# Substitutions in a minibinder against prolyl endopeptidase

The starting design is an 86-residue minibinder that lays its third strand alongside a strand of its target, prolyl endopeptidase, with helices and a loop adding contacts around that pairing. All structures and binding outcomes here are computed predictions, with no affinity measurements behind them.

Target sequence: MIFRVARHTSNIEKLSHFYTSILCFEVLGSFKNHDNYDGVFLGKRNENWHLEFTQSNEASKAVFDDDDILVFYPNSQSEYDQILENLKKHQVPILEPKNPYWKANGICFEDCDRHKIIVSHLKI

Starting binder sequence: NPKLTRSEKVRLVRGLFLFNAEQGLLSEEEIRKGEDPSFLASLLDKDEEKVIQPYKENVWKVSIENEKGEEFSRVIRAEEIPKIPQ

Co-folded model of the target and the binder:
Amino acid sequence: MIFRVARHTSNIEKLSHFYTSILCFEVLGSFKNHDNYDGVFLGKRNENWHLEFTQSNEASKAVFDDDDILVFYPNSQSEYDQILENLKKHQVPILEPKNPYWKANGICFEDCDRHKIIVSHLKI
Amino acid sequence: NPKLTRSEKVRLVRGLFLFNAEQGLLSEEEIRKGEDPSFLASLLDKDEEKVIQPYKENVWKVSIENEKGEEFSRVIRAEEIPKIPQ
Repeated sequence: MIFRVARHTSNIEKLSHFYTSILCFEVLGSFKNHDNYDGVFLGKRNENWHLEFTQSNEASKAVFDDDDILVFYPNSQSEYDQILENLKKHQVPILEPKNPYWKANGICFEDCDRHKIIVSHLKI
Repeated sequence: NPKLTRSEKVRLVRGLFLFNAEQGLLSEEEIRKGEDPSFLASLLDKDEEKVIQPYKENVWKVSIENEKGEEFSRVIRAEEIPKIPQ
């Protein structure tokens, strides 16, 4: 099964920079003026999933609950350690997860739109 | 780009069309055009420097603007270029 998460944002470039710089995601592709939307596809090569962020002339109205989370499971200790180093390097605040399960089972932070992200060591 | 053959450049443009088709960004006519090497070469010949841009070492950004003024791009790594059958 192929999986895509699509979100409307007011700033594609800021989100793209965040996910590429922190999570080491790649820009897989993009489009401009497709039915009056700009978009970017972010993810990892050879995966069956990716993120899509779109931008139009309307501002995003998204408001996220602290339990609205994205959970990413690095496949290796080196990938996990690189993300921790990137969080520190870019001074991204580490947050207390609302669901206490994640307190011992991952690292919580948020993207530029304040969507919560968990990076979890549980699949290394 | 001095490191790419013309066949590799055409296949980079095909790689963009294949990716766009997978994302549902193309009409059936556009999908069919993306299977025609002569059409892909014509897009490259119009403005190769705009169509294929260096992105990082051994990584290219491939960009096409269609007749509606919609622009599509894909970032393609050297190992993702399909091997040349000829």

Binder residues Glu71 and Ser73 form main-chain hydrogen bonds with target Lys32 and Ser30, respectively. Along the same binder strand, Glu70 lies against target Asn33 and His34, Phe72 against Phe31 and His34, and Val75 against Val27, while Arg74 hydrogen-bonds to the backbone of target Leu28.

From the binder's first helix and the following loop, Phe19, Gln23 and Leu25 gather around target Phe41, and Gln23 also hydrogen-bonds to target Arg4 and His50. At the end of the pairing, binder Arg77 forms a salt bridge with target Glu26, as does binder Glu80 with target Arg45.

Each trial makes a substitution in the working design, meaning the best design so far, and is judged against it.

## Trial 1: A78E

With A78E, the binder's predicted grip on the target tightens. Position 78 sits in the binder's fourth helix, where neither alanine nor glutamate makes a lasting contact with the target. The substitution adds a negative charge close in sequence to binder Arg77 and Glu80, but the contacts do not explain the gain. A78E joins the working design.

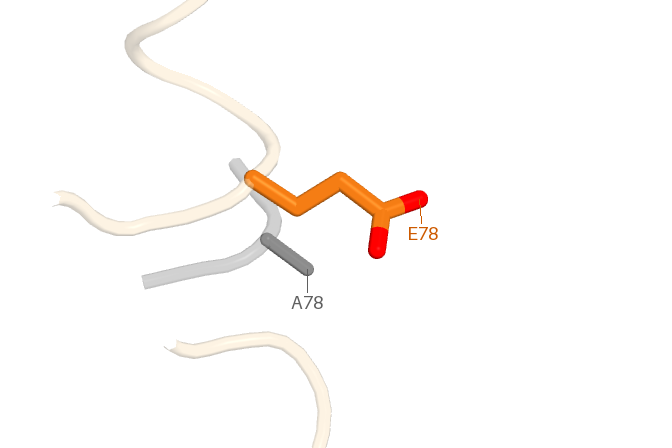
A78E, with no target residue near enough to draw; in the close-ups, the old side chain is gray, the new one orange and any target residues blue. Each close-up shows one of several predicted models, with close polar atoms joined by dashes; the discussion ignores those that don't recur across predictions.

## Trial 2: L25N

For L25N, the computed verdict is an impaired binder. Leu25, in a binder loop, nestles against the rings of target Phe31, His34 and Phe41, whereas asparagine only grazes them. The two side chains are similar in size, but an amide is costly to remove from water and is probably a poor substitute for hydrocarbon on this aromatic patch. Leu25 stays.

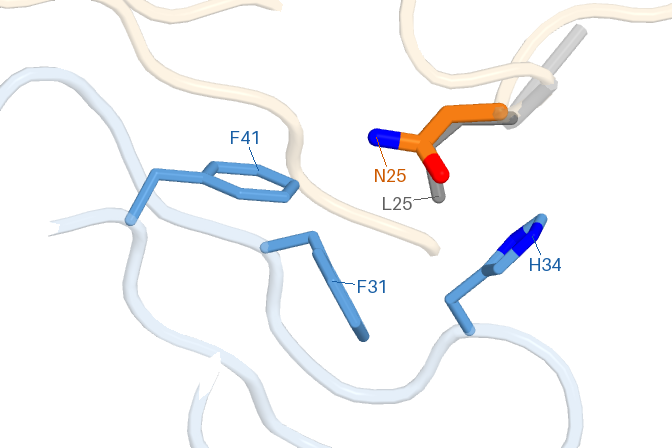
L25N beside target Phe31, His34 and Phe41.

## Trial 3: E80K

E80K is expected to weaken the complex severely. Glu80, in the binder's fourth helix, pairs with target Arg45, while lysine finds no stable partner. The backbone hydrogen bond from binder Val75 to Arg45 also goes, along with the salt bridge between binder Arg77 and target Glu26.

A new hydrogen bond from binder Ser73 to target Ser30 does not make up the difference. Losing the acidic partner for Arg45 seems to unsettle this whole end of the interface, and charge repulsion may add to the cost. Glu80 is retained.

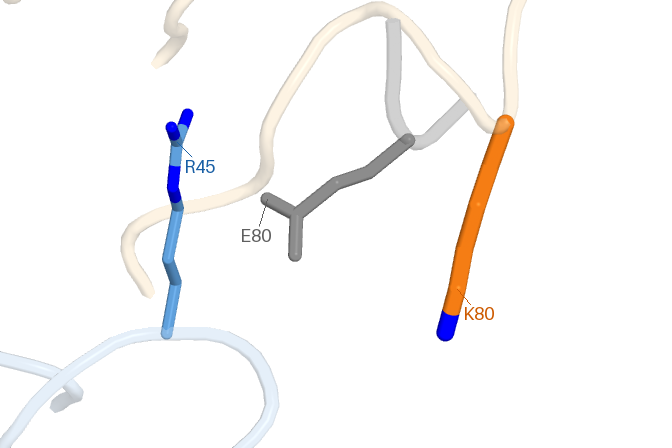
E80K shown with target Arg45.

## Trial 4: E8D

The E8D variant is predicted to bind the target better. This substitution in the binder's first helix keeps the negative charge and shortens the side chain by a methylene group. Neither residue engages the target consistently, so the contacts offer no reason for the improvement. E8D is carried forward alongside A78E.

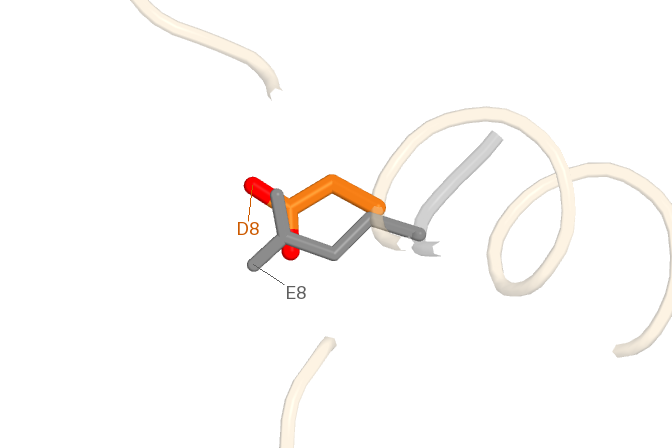
E8D, with no target residue close enough to be drawn.

## Trial 5: I76E

The modelled grip of the I76E variant neither tightens nor loosens. Although position 76 belongs to the binder's pairing strand, isoleucine and glutamate alike only brush target Arg45, and the new acid forms no salt bridge with it.

Elsewhere, binder Leu25 and Gly69 gain backbone hydrogen bonds to target His34 and Asn33, respectively, and binder Glu71 settles against target Lys32. These additions bring no clear net benefit, and the working design keeps Ile76.

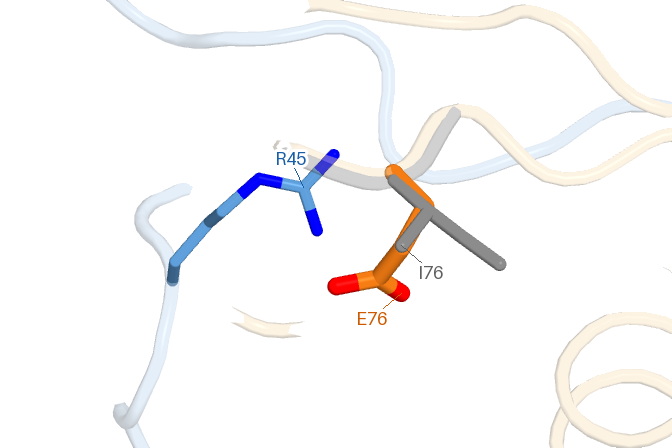
I76E near target Arg45.

## Trial 6: S73T

The prediction for S73T is an equivalent binder. Threonine preserves the main-chain hydrogen bond between this position in the binder's third strand and target Ser30. That bond does not require a particular side chain, and threonine is comfortable in strands, which may be why the extra methyl group is tolerated. The substitution is not adopted.

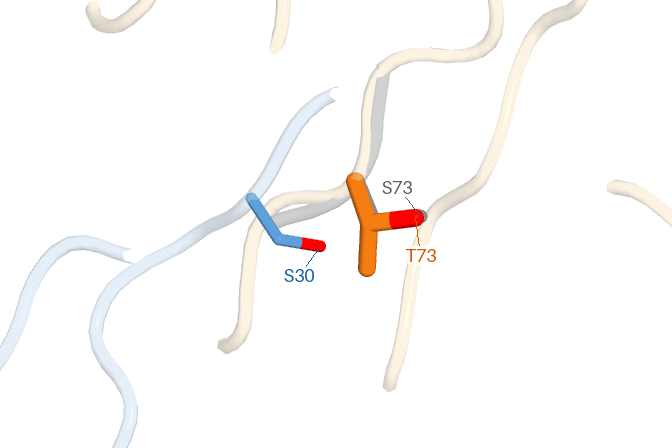
S73T opposite target Ser30.

## Trial 7: F19M

F19M is expected to leave the complex much weaker. In the working design, Phe19 reaches from the binder's first helix to rest on target Leu28, Gly29 and Phe41. Methionine holds none of these contacts. Binder Gln23 also loses touch with Phe41, while binder Arg74 gives up its hydrogen bond to the Leu28 backbone, leaves the vicinity of target Arg45 and meets Phe41 instead.

A glycine leaves the surface of a strand exposed, and a flat, rigid ring plausibly covers that spot better than a flexible thioether chain. Phe19 stays.

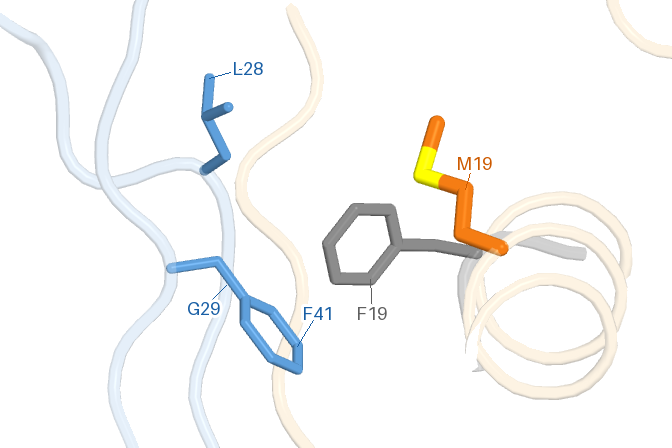
F19M with target Leu28, Gly29 and Phe41.

## Trial 8: E70R

The E70R variant is computed to bind the target far worse. Glu70, on the binder's third strand, lies against target Asn33 and His34, near the like charge of target Asp35. Arginine makes a salt bridge with Asp35 and stays against His34, but no longer rests on Asn33. Binder Phe72 also loses its contact with target Phe31.

Hydrogen bonds appear from binder Gly69 to target Asn33 and from binder Ser73 to target Ser30. The lost packing may matter more than these polar gains, since water competes well for exposed charges and hydrogen bonds. Glu70 is kept.

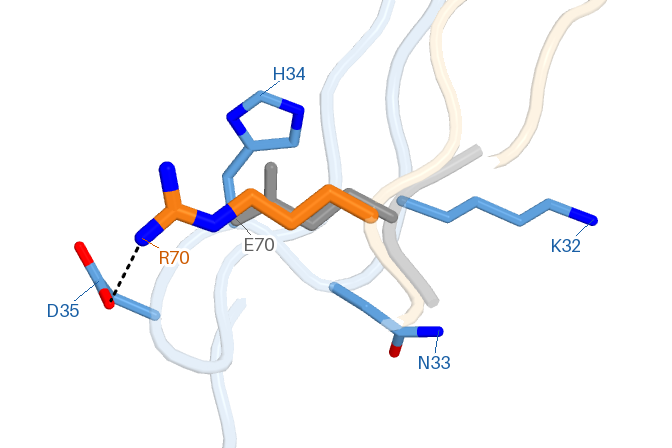
E70R alongside target Lys32, Asn33, His34 and Asp35.

## Trial 9: I76Y

I76Y loosens the predicted grip. Tyrosine, like isoleucine, has only a glancing contact with target Arg45. Its binder neighbour Val75, however, loses both its contact with target Val27 and the main-chain hydrogen bond it makes to target Leu28 in the working design, although binder Glu80 gains packing against Arg45.

Since glutamate was tolerated at position 76, the likely trouble is the bulky ring disturbing the strand pairing next door. Ile76 remains.

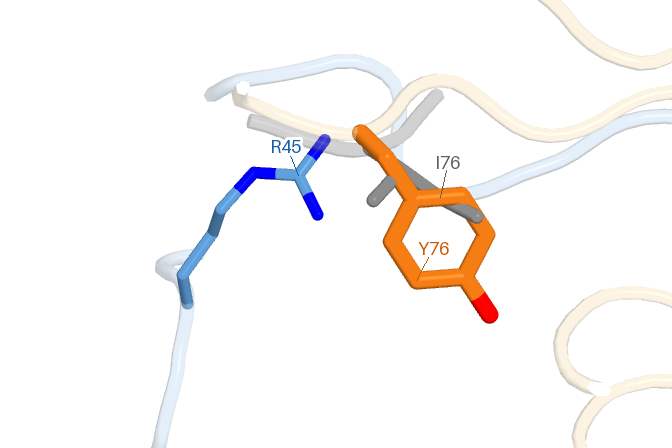
I76Y near target Arg45.

## Trial 10: E71D

For E71D, the modelled verdict is a poorer binder. Both residues make the main-chain hydrogen bond from the binder's third strand to target Lys32, so the contacts do not account for the loss. Aspartate generally favors strands less than glutamate does, which is one possible cause. The working design keeps Glu71.

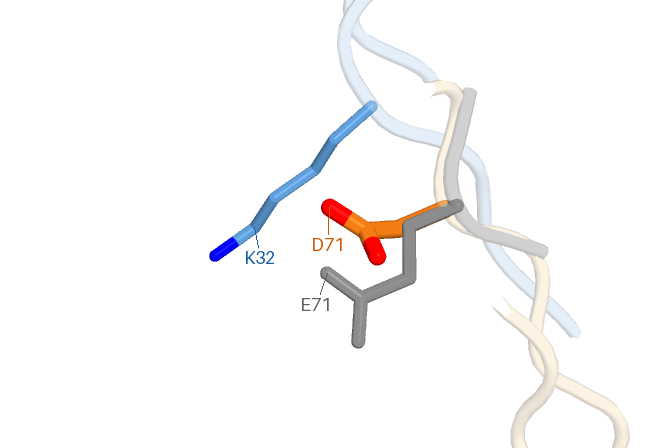
E71D opposite target Lys32.

## Trial 11: Y55I

Y55I is expected to leave the strength of the complex about unchanged. Tyr55, in the binder's first strand, just skims target Val27, and isoleucine makes no persistent contact. So marginal an interaction apparently contributes little. The substitution is not carried forward.

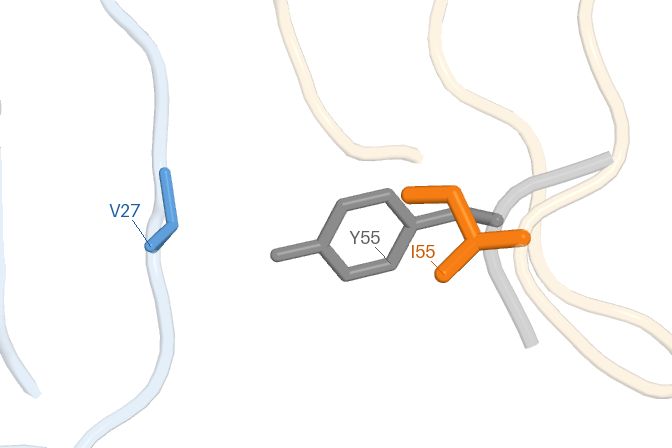
Y55I shown with target Val27.

## Trial 12: V75Y

The V75Y variant is predicted to bind the target more strongly. Val75, on the binder's pairing strand, touches target Val27 and makes backbone hydrogen bonds to target Leu28 and Arg45. Tyrosine keeps all of these, extends across target Leu28 and Gly29, and hydrogen-bonds to target Ser30. Binder Glu71 also comes to rest against target Lys32.

The gain probably comes from a ring that covers more of the target strand and carries a hydroxyl to a polar partner, with the backbone pairing intact. V75Y joins E8D and A78E in the working design.

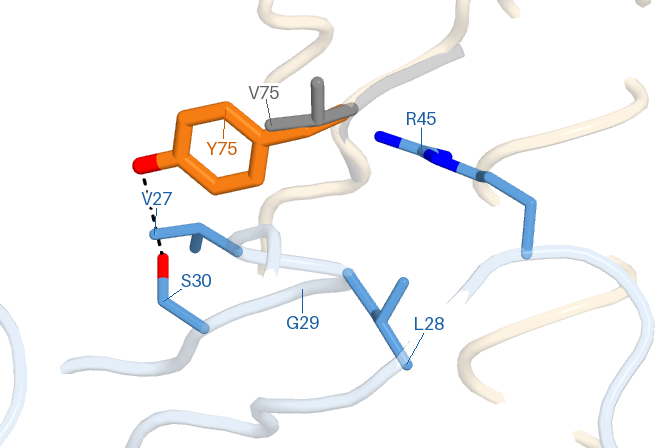
V75Y with target Val27, Leu28, Gly29, Ser30 and Arg45.

## Trial 13: R32K

R32K is computed to give a comparable binder. Position 32 lies in the binder's second helix, where neither arginine nor lysine has a sustained contact with the target. Exchanging one positive side chain for another here presumably changes little at the interface. Arg32 stays.

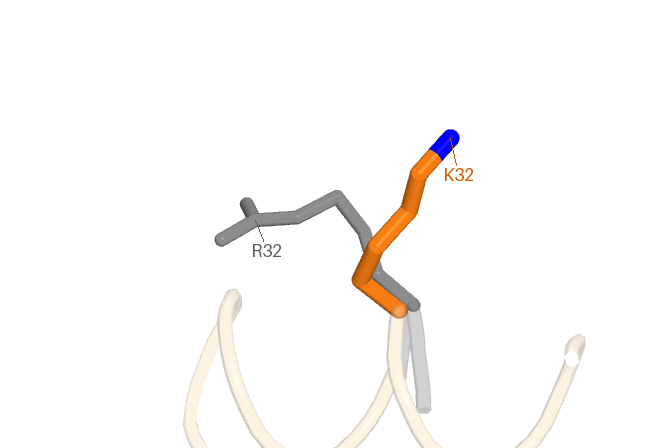
R32K, with no target residue within drawing distance.

## Trial 14: L25S

L25S is expected to weaken the complex greatly. Serine in this binder loop loses leucine's contacts with target Phe31, His34 and Phe41. Binder Phe19 also parts from target Leu28, and binder Gln23 from Phe41, while binder Glu70 gains a hydrogen bond to the backbone of target Asp35.

Taken with L25N, this suggests that the aromatic patch needs nonpolar bulk, which may also help seat the neighbouring helix. Asparagine still brushed the rings, whereas the smaller serine falls short of them. Leu25 is retained.

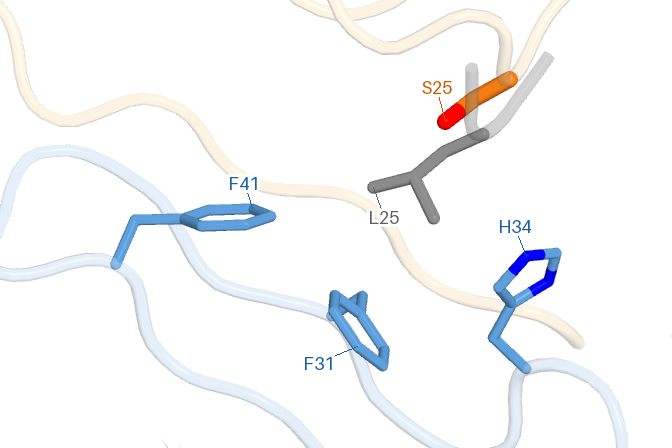
L25S beside target Phe31, His34 and Phe41.

## Trial 15: E35Q

With E35Q, the predicted grip stays much as it was. The substitution removes a negative charge from the binder's second helix while preserving the side chain's shape. Neither residue maintains contact with the target, which is consistent with the neutral result. The working design keeps Glu35.

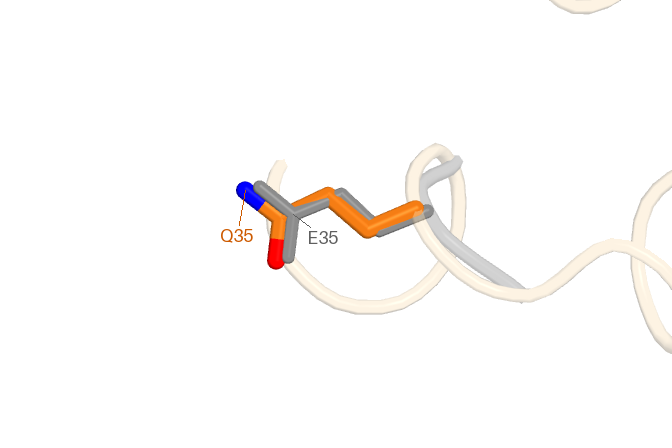
E35Q, with no target residue near enough to show.

## Trial 16: E80M

The E80M variant is predicted to bind the target much worse. Methionine gives up the salt bridge from the binder's fourth helix to target Arg45 and only grazes target Asn46. Farther away, binder Phe19 loses its hold on target Leu28, Gly29 and Phe41, while binder Arg74 gains a contact with Gly29.

A neutral side chain and a positive one have both proved very costly here, so repulsion alone cannot be the explanation. The missing carboxylate is the likelier common cause. Glu80 stays.

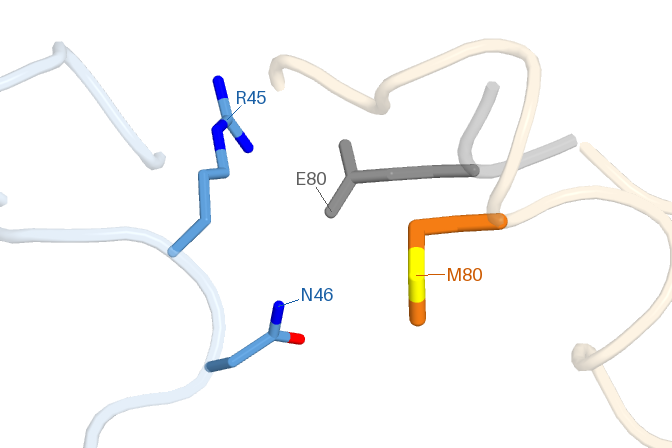
E80M with target Arg45 and Asn46.

## The final design: E8D/V75Y/A78E

The best design overall carries E8D/V75Y/A78E. It is predicted to bind far better than the starting design, and its interface is modelled with confidence.

Final binder sequence: NPKLTRSDKVRLVRGLFLFNAEQGLLSEEEIRKGEDPSFLASLLDKDEEKVIQPYKENVWKVSIENEKGEEFSRYIREEEIPKIPQ

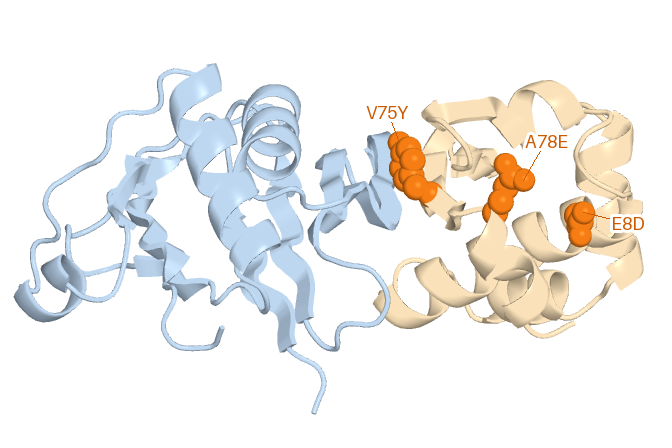
The whole final complex, with the target pale blue, the binder pale orange and the side chains that differ from the start as orange spheres.

## What this target wants from a binder

The predictions favor a binder strand that pairs through positions 71, 73 and 75 with the backbone of target Lys32, Ser30 and Leu28, with well-fitted side chains covering the adjacent surface. On the binder, that means tyrosine at 75 to span target Val27 to Ser30, an aromatic ring at 19 over target Gly29 and Phe41, and leucine-like bulk at 25 against target Phe31, His34 and Phe41. They also strongly favor glutamate at binder position 80 as the partner for target Arg45.

Binder Gln23, Phe72, Arg74 and Arg77 supply further packing, hydrogen bonds and charge pairing, though no alternatives were tried there. Binder Asp8 and Glu78 are favored for reasons the contacts do not reveal, while the substitutions tried at 32, 35, 55 and 73 make little predicted difference.

The changes to avoid in the binder, according to these models, are small or polar residues at 25, methionine at 19, loss of the acid at 80, aspartate at 71 and tyrosine at 76. Arginine at 70 is also disfavored despite its salt bridge to target Asp35. At this site, the predictions favor added contact that leaves the existing packing and strand pairing in place.